# Designing a nanobody against an RNA 2',3'-cyclic 3'-phosphodiesterase

The target is an RNA 2',3'-cyclic 3'-phosphodiesterase from Enteractinococcus, possibly a single domain of the protein.

Target sequence: MTRYFIGLMLPPPVQAHLTGLVNTIRAALPAQRPLKVSWNHPADLHCTLVFIGHSHDEHRLVISMTEVAAQLPATTLTLAGATHWLGRNSLAVPVKGADELGTAFIERMGQLSSDRWAGRRPFHGHVTIGRVRPRPRPAEDLFTQHIVEPVAWQATQVQLVRGTDASSGPRYRVVAHAPLAGPLNI

The binder is a 119-residue nanobody, numbered sequentially along its chain and not by an antibody scheme.

Starting design: EVQLVESGGGVVQPGGSLRLSCAASGSTKNVVVEAWYRQAPGKQRELVALITDSDSPKSADSVKGRFTISRVNAKDTVYLQMNSLRPEDTALYYCYMIQKERYGYPEYWGQGTLVTVSS

Backbone model:
Amino acid sequence: MTRYFIGLMLPPPVQAHLTGLVNTIRAALPAQRPLKVSWNHPADLHCTLVFIGHSHDEHRLVISMTEVAAQLPATTLTLAGATHWLGRNSLAVPVKGADELGTAFIERMGQLSSDRWAGRRPFHGHVTIGRVRPRPRPAEDLFTQHIVEPVAWQATQVQLVRGTDASSGPRYRVVAHAPLAGPLNI
Amino acid sequence: EVQLVESGGGVVQPGGSLRLSCAASGSTKNVVVEAWYRQAPGKQRELVALITDSDSPKSADSVKGRFTISRVNAKDTVYLQMNSLRPEDTALYYCYMIQKERYGYPEYWGQGTLVTVSS
Repeated sequence: MTRYFIGLMLPPPVQAHLTGLVNTIRAALPAQRPLKVSWNHPADLHCTLVFIGHSHDEHRLVISMTEVAAQLPATTLTLAGATHWLGRNSLAVPVKGADELGTAFIERMGQLSSDRWAGRRPFHGHVTIGRVRPRPRPAEDLFTQHIVEPVAWQATQVQLVRGTDASSGPRYRVVAHAPLAGPLNI
Repeated sequence: EVQLVESGGGVVQPGGSLRLSCAASGSTKNVVVEAWYRQAPGKQRELVALITDSDSPKSADSVKGRFTISRVNAKDTVYLQMNSLRPEDTALYYCYMIQKERYGYPEYWGQGTLVTVSS
């Protein structure tokens, strides 16, 4: 089922950084467990700014994203903090620096989302690194509280991303880009 | 592949006018967005003006009333009419295009044309 979001795909060095964290978590897990763990492909790692869901008007999404992005500055993003749960079973890492972008995209494009609650909650930047089913009880939780070694990068554009039905490998395809207000030219 | 070539830049005195042109070559079907961006030394790149395939031109607040984007459909050419030029309009001006393809919306940038506003 095809779904859209506007987001910030992680560049390869940051993908590698998170792969290192995932390997550390994997090494801490016991070999025998009743949990199903699905780690995100490194090329799929991203920070969502606004979830769109299903759309019949990809064209409108591209135009609107371009207009919104042009009014927002390029920004520094930083992975920092500790792994934590989001929702029922998603394991995530915090992203600093995305709040202005996320808030603006939700405010300006949230009405195009199939999520009727878009814009009703404060934005908090994150990268989902995997899913765990079932979510372990707190006493058995070996997934959270892993400290992320800080890493920073520049976001100079945002992307319209479409989910695919791929059963292996990357599941997301960047459909369009939109430039943010650019960094200083020295 | 689409190639964008800007022209019309140059040196002009404050209060003067210039008209920038962006000629597109190659496969220019299904154009969705055409725009002008600029970047001055030491400043962020910014949108100057944008026109969509529904012919809805918009100008950035910093140039509103002075700069107008327009398109000539028969020539695959987009223009930026720049009036009442000021020293702060000095920048490298880039043409930008988004096109719809079968598998996505590729973007294209020109190489830029320099506009210098000085006495």

The site spans a helical face of the target (E58 to A70), strand residues (R162 and V174 to P179) and a loop (L180 to L184). Nothing here is measured in a lab: the structures are computed, and each outcome reflects a prediction model's rating of the interface.

Each mutant is built on the incumbent, the best design so far, and compared with it. Edited positions always belong to the binder.

## 1. Y96P/Y103I/G104N

What happens when these CDR3 positions change together? Y96 rests against the target's P179, while Y103 and G104 only graze its R173 and V175.

Predicted binding is greatly reduced, and the starting design stays. The model cannot place the mutant reliably. Proline may distort the backbone and remove useful ring packing, but no single edit can be blamed.

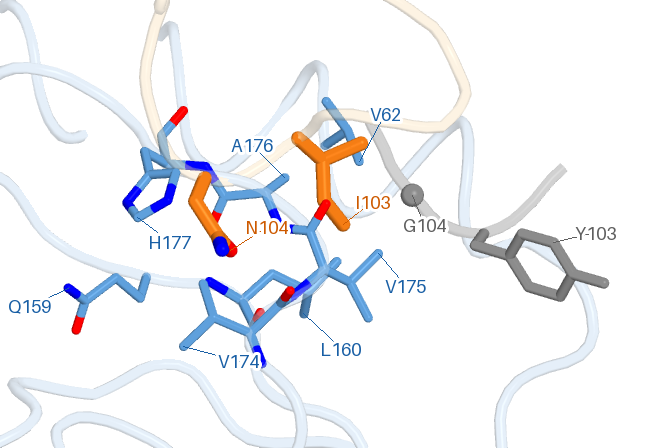
Y103I and G104N, laid onto the earlier pose near the target's V62 and V174 to H177, with old side chains gray, new ones orange and target residues blue. These views use one predicted model apiece and draw its polar contacts as dashes; the text goes by what most predictions agree on, which may be fewer bonds.

## 2. I98M/G104K

How do longer side chains fare in CDR3? I98 sits against V62 and T66 on the target helix, and G104 brushes the target's V175.

They reduce predicted binding, so neither is kept. M98 reaches V62 but not T66, K104 still only brushes V175, and the binder's Y105 stops packing against the target's E58. Flexible methionine may fill this spot less snugly than isoleucine, though lysine could also be responsible.

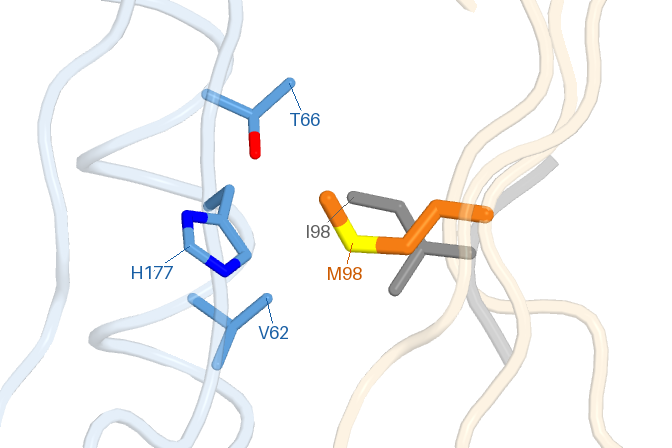
I98M beside the target's V62, T66 and H177.

## 3. D53G/Y96N/K100Y

What follows from editing CDR2 and CDR3 at once? D53 hydrogen-bonds to the target's H59, Y96 lies against its P179, and K100 skims its E58 and H59.

A large reduction in predicted binding leaves the starting design in place. No reliable pose emerges. Removing the D53 side chain and the Y96 ring is a plausible cause, but the edits cannot be separated.

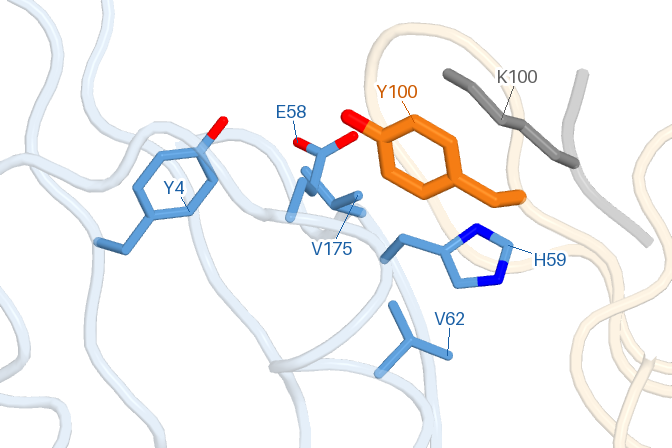
K100Y, laid onto the earlier pose near the target's Y4, E58, H59, V62 and V175.

## 4. T52D/K58R/Y103G

What does this combination do? In CDR2, T52 leans on the target's I63 and K58 forms a salt bridge with its E67. In CDR3, Y103 grazes the target's R173.

Predicted binding is improved, and the mutant becomes the incumbent. D52 still meets I63, R58 preserves the salt bridge, and the G103 backbone now hydrogen-bonds to R173. Glycine may let the loop settle closer, and arginine pairs well with carboxylates, but the credit belongs to the set.

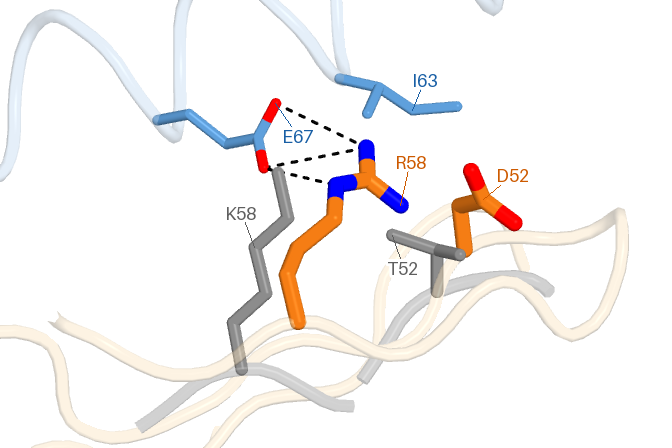
K58R and T52D with the target's I63 and E67.

## 5. G104T

Does it matter if CDR3 position 104 gains a small, branched side chain? The glycine there makes only faint contact with the target's V175.

It does: predicted binding improves, and G104T is carried forward. Threonine nestles against V175, and the G103 backbone bond moves from the target's R173 to its R162. The binder's V32 and Q44 also pick up the target's V62 and A181, respectively. Threonine's methyl group probably suits the nonpolar valine, and its branching may steady the loop.

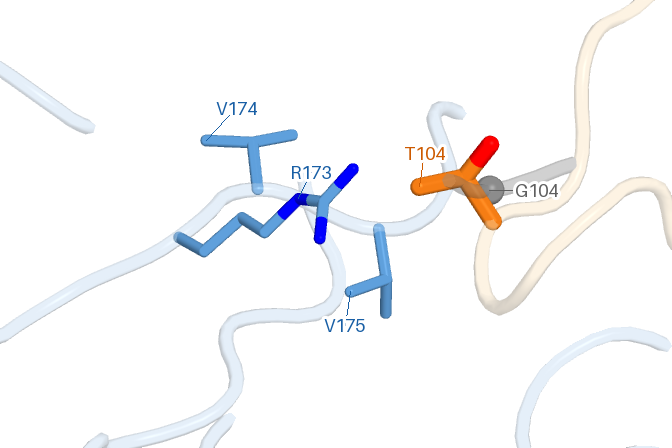
G104T next to the target's R173, V174 and V175.

## 6. Q99L

What does leucine do at CDR3 position 99, where glutamine has no lasting contact with the target?

Predicted binding is essentially unchanged, and Q99 stays. Leucine finds no partner either, so its hydrophobic surface presumably has nothing to bury against.

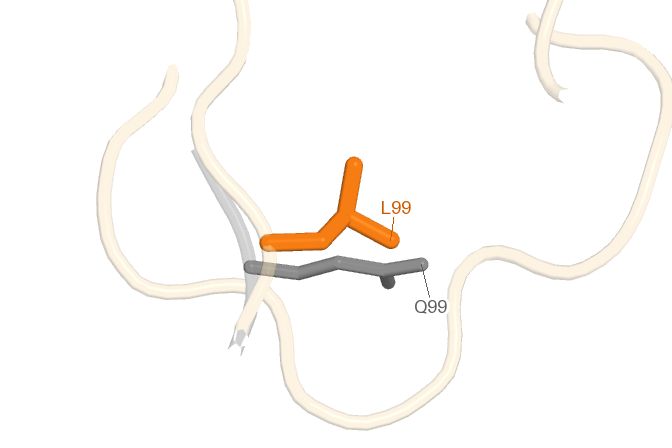
Q99L, with no target residue near enough to draw.

## 7. R58H/G103D

How does the design respond to altered charges? R58 in CDR2 lies against the target's E67 and forms a salt bridge with it, while G103 in CDR3 bonds to the target's R162 through its backbone.

Predicted binding is reduced, and the incumbent holds. H58 hardly reaches E67. D103 keeps the backbone bond, forms salt bridges with R162 and R173, and rests against R173. These gains apparently fail to offset the loss of the E67 bridge, of glycine's flexibility, or of both.

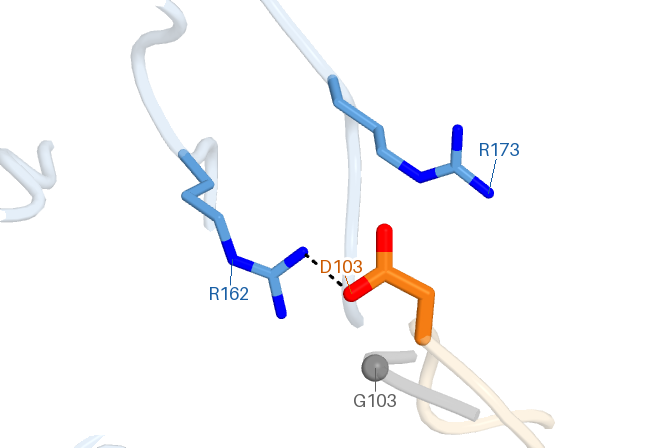
G103D facing the target's R162 and R173.

## 8. L50T/G103L

What if a leucine leaves CDR2 and another enters CDR3? L50 lightly touches the target's T66 and E67, and the G103 backbone bonds to its R162.

The result is sharply reduced predicted binding, and both edits are dropped. T50 grazes only E67, L103 retains the backbone bond, and the binder's V32 loses the target's V62. These small shifts do not explain so large a fall. Leucine may sit poorly beside arginines, or L50 may support the binder's own fold.

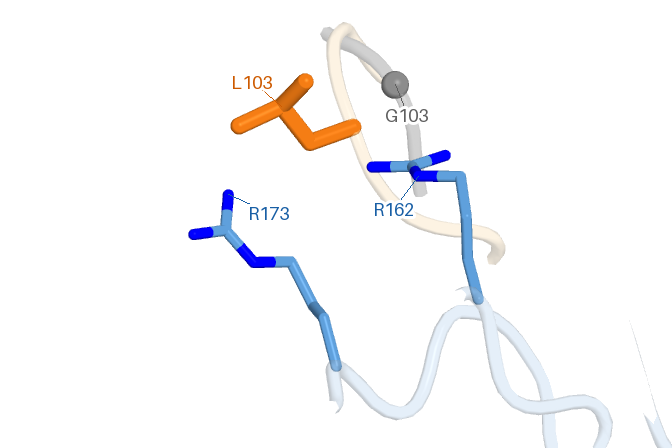
G103L near the target's R162 and R173.

## 9. T28V

Does replacing a hydroxyl with a methyl group matter in CDR1? T28 has no persistent contact with the target.

Predicted binding stays about level, so T28 remains. Valine is similar in shape and also stays clear of the target, which likely explains the indifference.

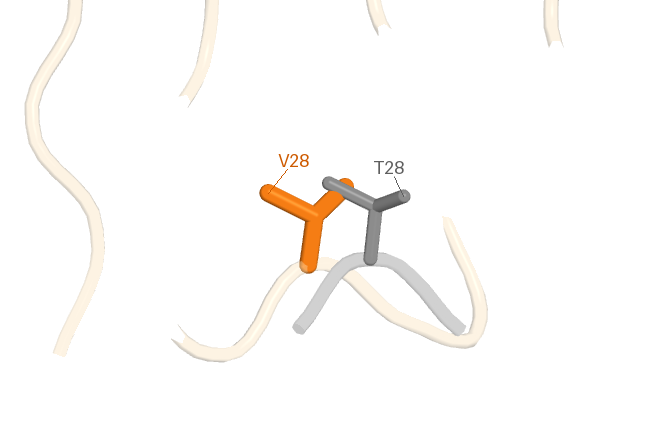
T28V, with no target residue close enough to show.

## 10. L50I/D52L

How does a more hydrophobic CDR2 fare? L50 skims the target's T66 and E67, and D52 contacts its I63.

With predicted binding effectively unchanged, the incumbent is retained. I50 brushes the target's T66 and I186, and L52 shifts to T66 and E67. The binder's V33 trades I63 for T66, and its Y37 gains P179 and A181, while its V32 loses V62 and its Q44 loses A181. The gains and losses seem to cancel.

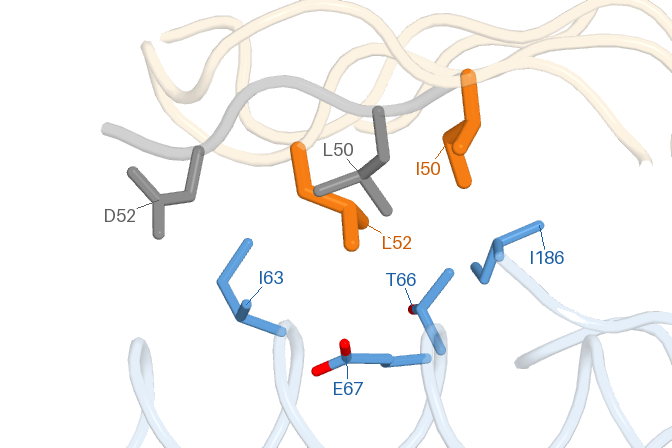
D52L and L50I among the target's I63, T66, E67 and I186.

## 11. V33F/Y105W

What do larger aromatic side chains do? V33 in CDR1 touches the target's I63. Y105 in CDR3 lies among the target's E58, H59, V62, V175 and A176, hydrogen-bonding to E58 and pairing backbones with V175.

Predicted binding is heavily reduced, and the incumbent stands. The model finds no dependable arrangement of the complex. Either ring could crowd the interface, and tryptophan also lacks tyrosine's hydroxyl.

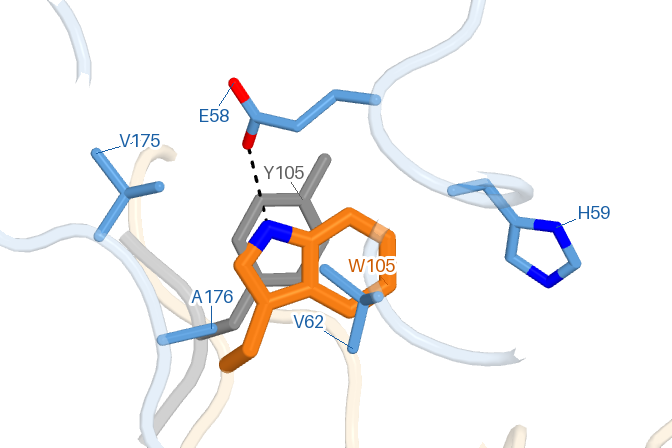
Y105W with the target's E58, H59, V62, V175 and A176.

## 12. S56R

What does a long, positive side chain do at CDR2 position 56? The serine there makes no sustained target contact.

The edit leaves predicted binding about where it was and is not kept. Arginine forms no stable contact either, suggesting that no acidic partner is within easy reach.

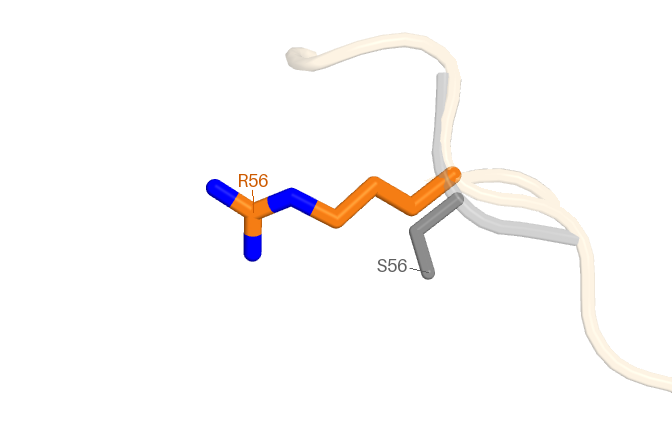
S56R, with no target residue in drawing range.

## 13. K100Y/E107A

What happens when CDR3 gives up opposite charges? K100 now forms a salt bridge with the target's E58, and E107 grazes its H177 and P179.

Predicted binding is improved, making this the new incumbent. Yet Y100 only brushes E58 and H59, A107 has no lasting contact, and the binder's V32 loses the target's V62. The contacts do not explain the gain, and neither edit can claim it alone. K100Y also appears in mutant 3, so the other edits there, or the different background, probably account for that failure.

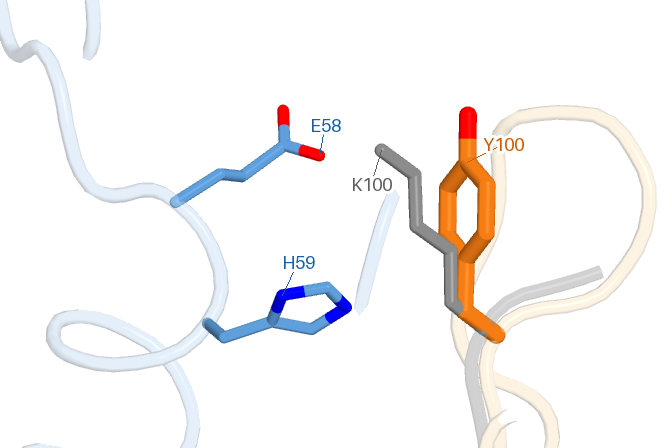
K100Y beside the target's E58 and H59.

## 14. S56R/I98V

How does trimming CDR3 position 98 combine with arginine in CDR2? I98 rests on the target's V62, while S56 has no steady partner.

Predicted binding shows no real change, and neither edit is adopted. R56 again contacts nothing consistently. The shorter V98 only skims V62, but the binder's V32 regains that residue and may compensate.

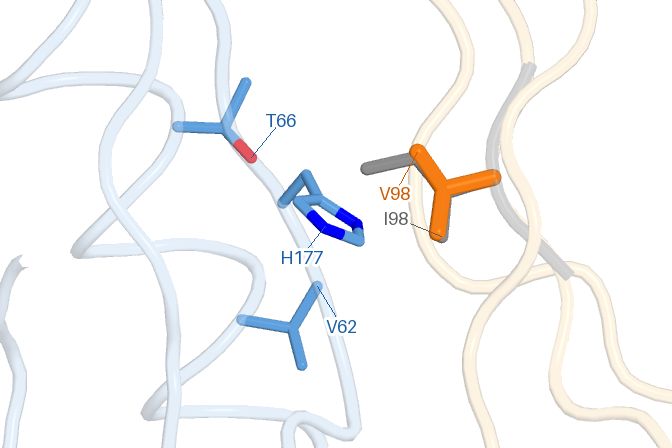
I98V near the target's V62, T66 and H177.

## 15. Y96V/G103Y

What if CDR3 loses a tyrosine at one position and regains it at another? Y96 lies against the target's P179, and the G103 backbone bonds to its R162.

This reduces predicted binding, so the incumbent stays. V96 no longer reaches P179, while Y103 keeps the backbone bond. The binder's framework R45 also loses its hydrogen bonds to the target's L180 and G182 backbone, and its packing against G182. The Y96 ring may help seat the framework, though the tyrosine at 103 could share the blame.

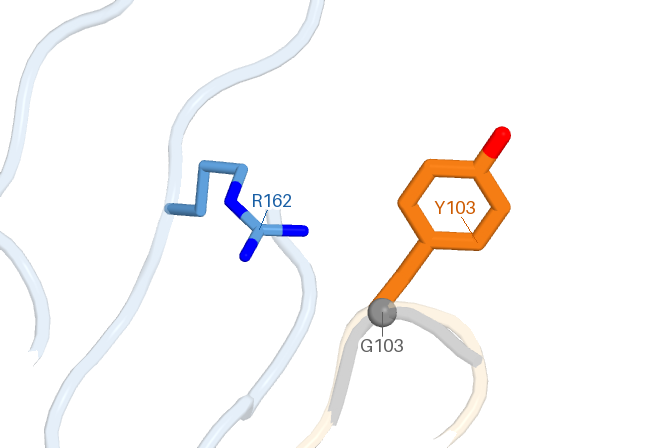
G103Y with the target's R162.

## 16. R102G

What does removing the side chain at CDR3 position 102 do? R102 has no stable contact with the target.

Predicted binding is roughly unchanged, and R102 is retained. G102 grazes the target's R173 and the binder's Y100 settles against H59, while its R45 loses the hydrogen bond to G182. These adjustments appear to balance.

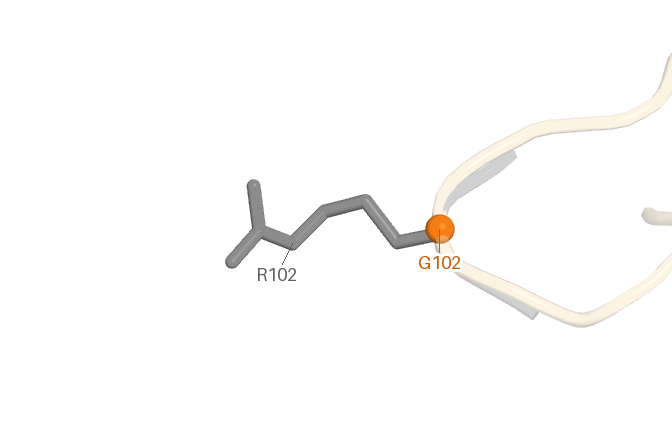
R102G, with no target residue near enough to appear.

## 17. V33I/S54E/S56R

How does a slightly larger CDR1 residue fare alongside new CDR2 charges? V33 touches the target's I63, whereas S54 and S56 make no lasting contact.

Predicted binding is again about unchanged, and the incumbent remains. I33 spreads across the target's V62, I63 and T66, E54 and R56 find no partners, and the binder's R45 stops packing against G182. Isoleucine seems to fit, without a net benefit in this combination.

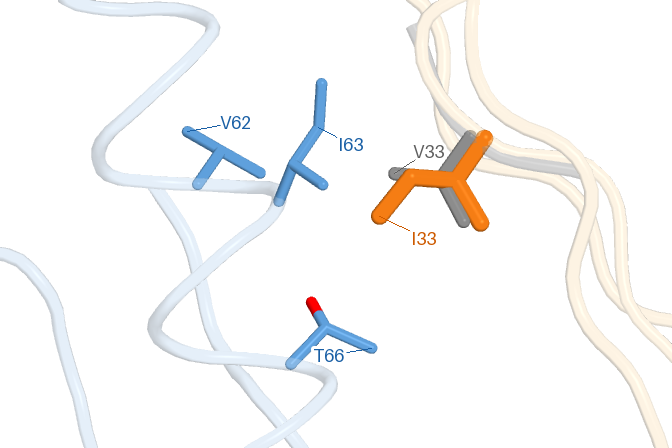
V33I against the target's V62, I63 and T66.

## The best design

Mutant 13 is the best overall, carrying T52D/K58R/K100Y/Y103G/G104T/E107A. Its predicted binding is greatly improved over the start, and its interface is modelled with confidence.

Final design: EVQLVESGGGVVQPGGSLRLSCAASGSTKNVVVEAWYRQAPGKQRELVALIDDSDSPRSADSVKGRFTISRVNAKDTVYLQMNSLRPEDTALYYCYMIQYERGTYPAYWGQGTLVTVSS

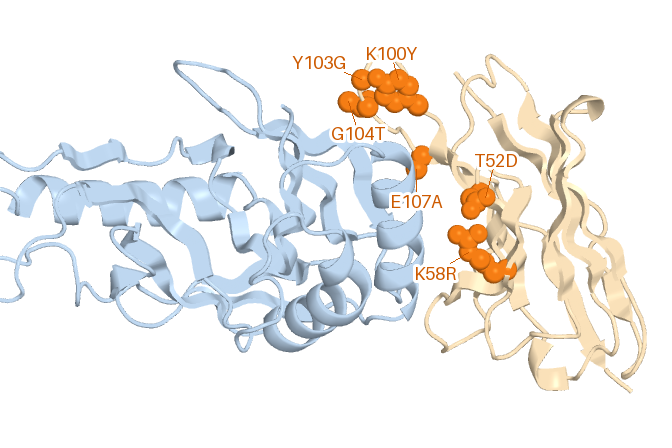
The whole final complex, with the target pale blue, the binder pale orange and side chains that differ from the start as orange spheres.

## What this target wants from a binder

Along the target helix, the predictions favor compact hydrophobic side chains at binder positions 32, 33 and 98, covering H59, V62 and I63. They also favor a long, positive residue at binder position 58 to pair with the target's E67. The binder's D52 meets I63, although leucine is tolerated there alongside L50I.

At the target strand, the favored CDR3 pattern is G103, T104 and Y105. The glycine backbone bonds to R162, threonine covers V175, and tyrosine links helix and strand, bonding to E58 and the V175 backbone. Only G104T is shown to help by itself.

Near the target loop, the models keep the binder's Y96 and W109 against P179, and its R45 bonded to the L180 and G182 backbone. Framework residues Q44, L47 and Y94 add packing against the target's G182, A70 and L184, respectively.

The predictions discourage replacing Y96, giving G103 a side chain, shortening R58, or enlarging V33 and Y105 together, although all of this evidence comes from combined edits. The edits tried at binder positions 28, 54, 56, 99 and 102 make little predicted difference. Extra salt bridges are no guarantee of progress: one mutant gains them and ranks lower, while the best design gives one up.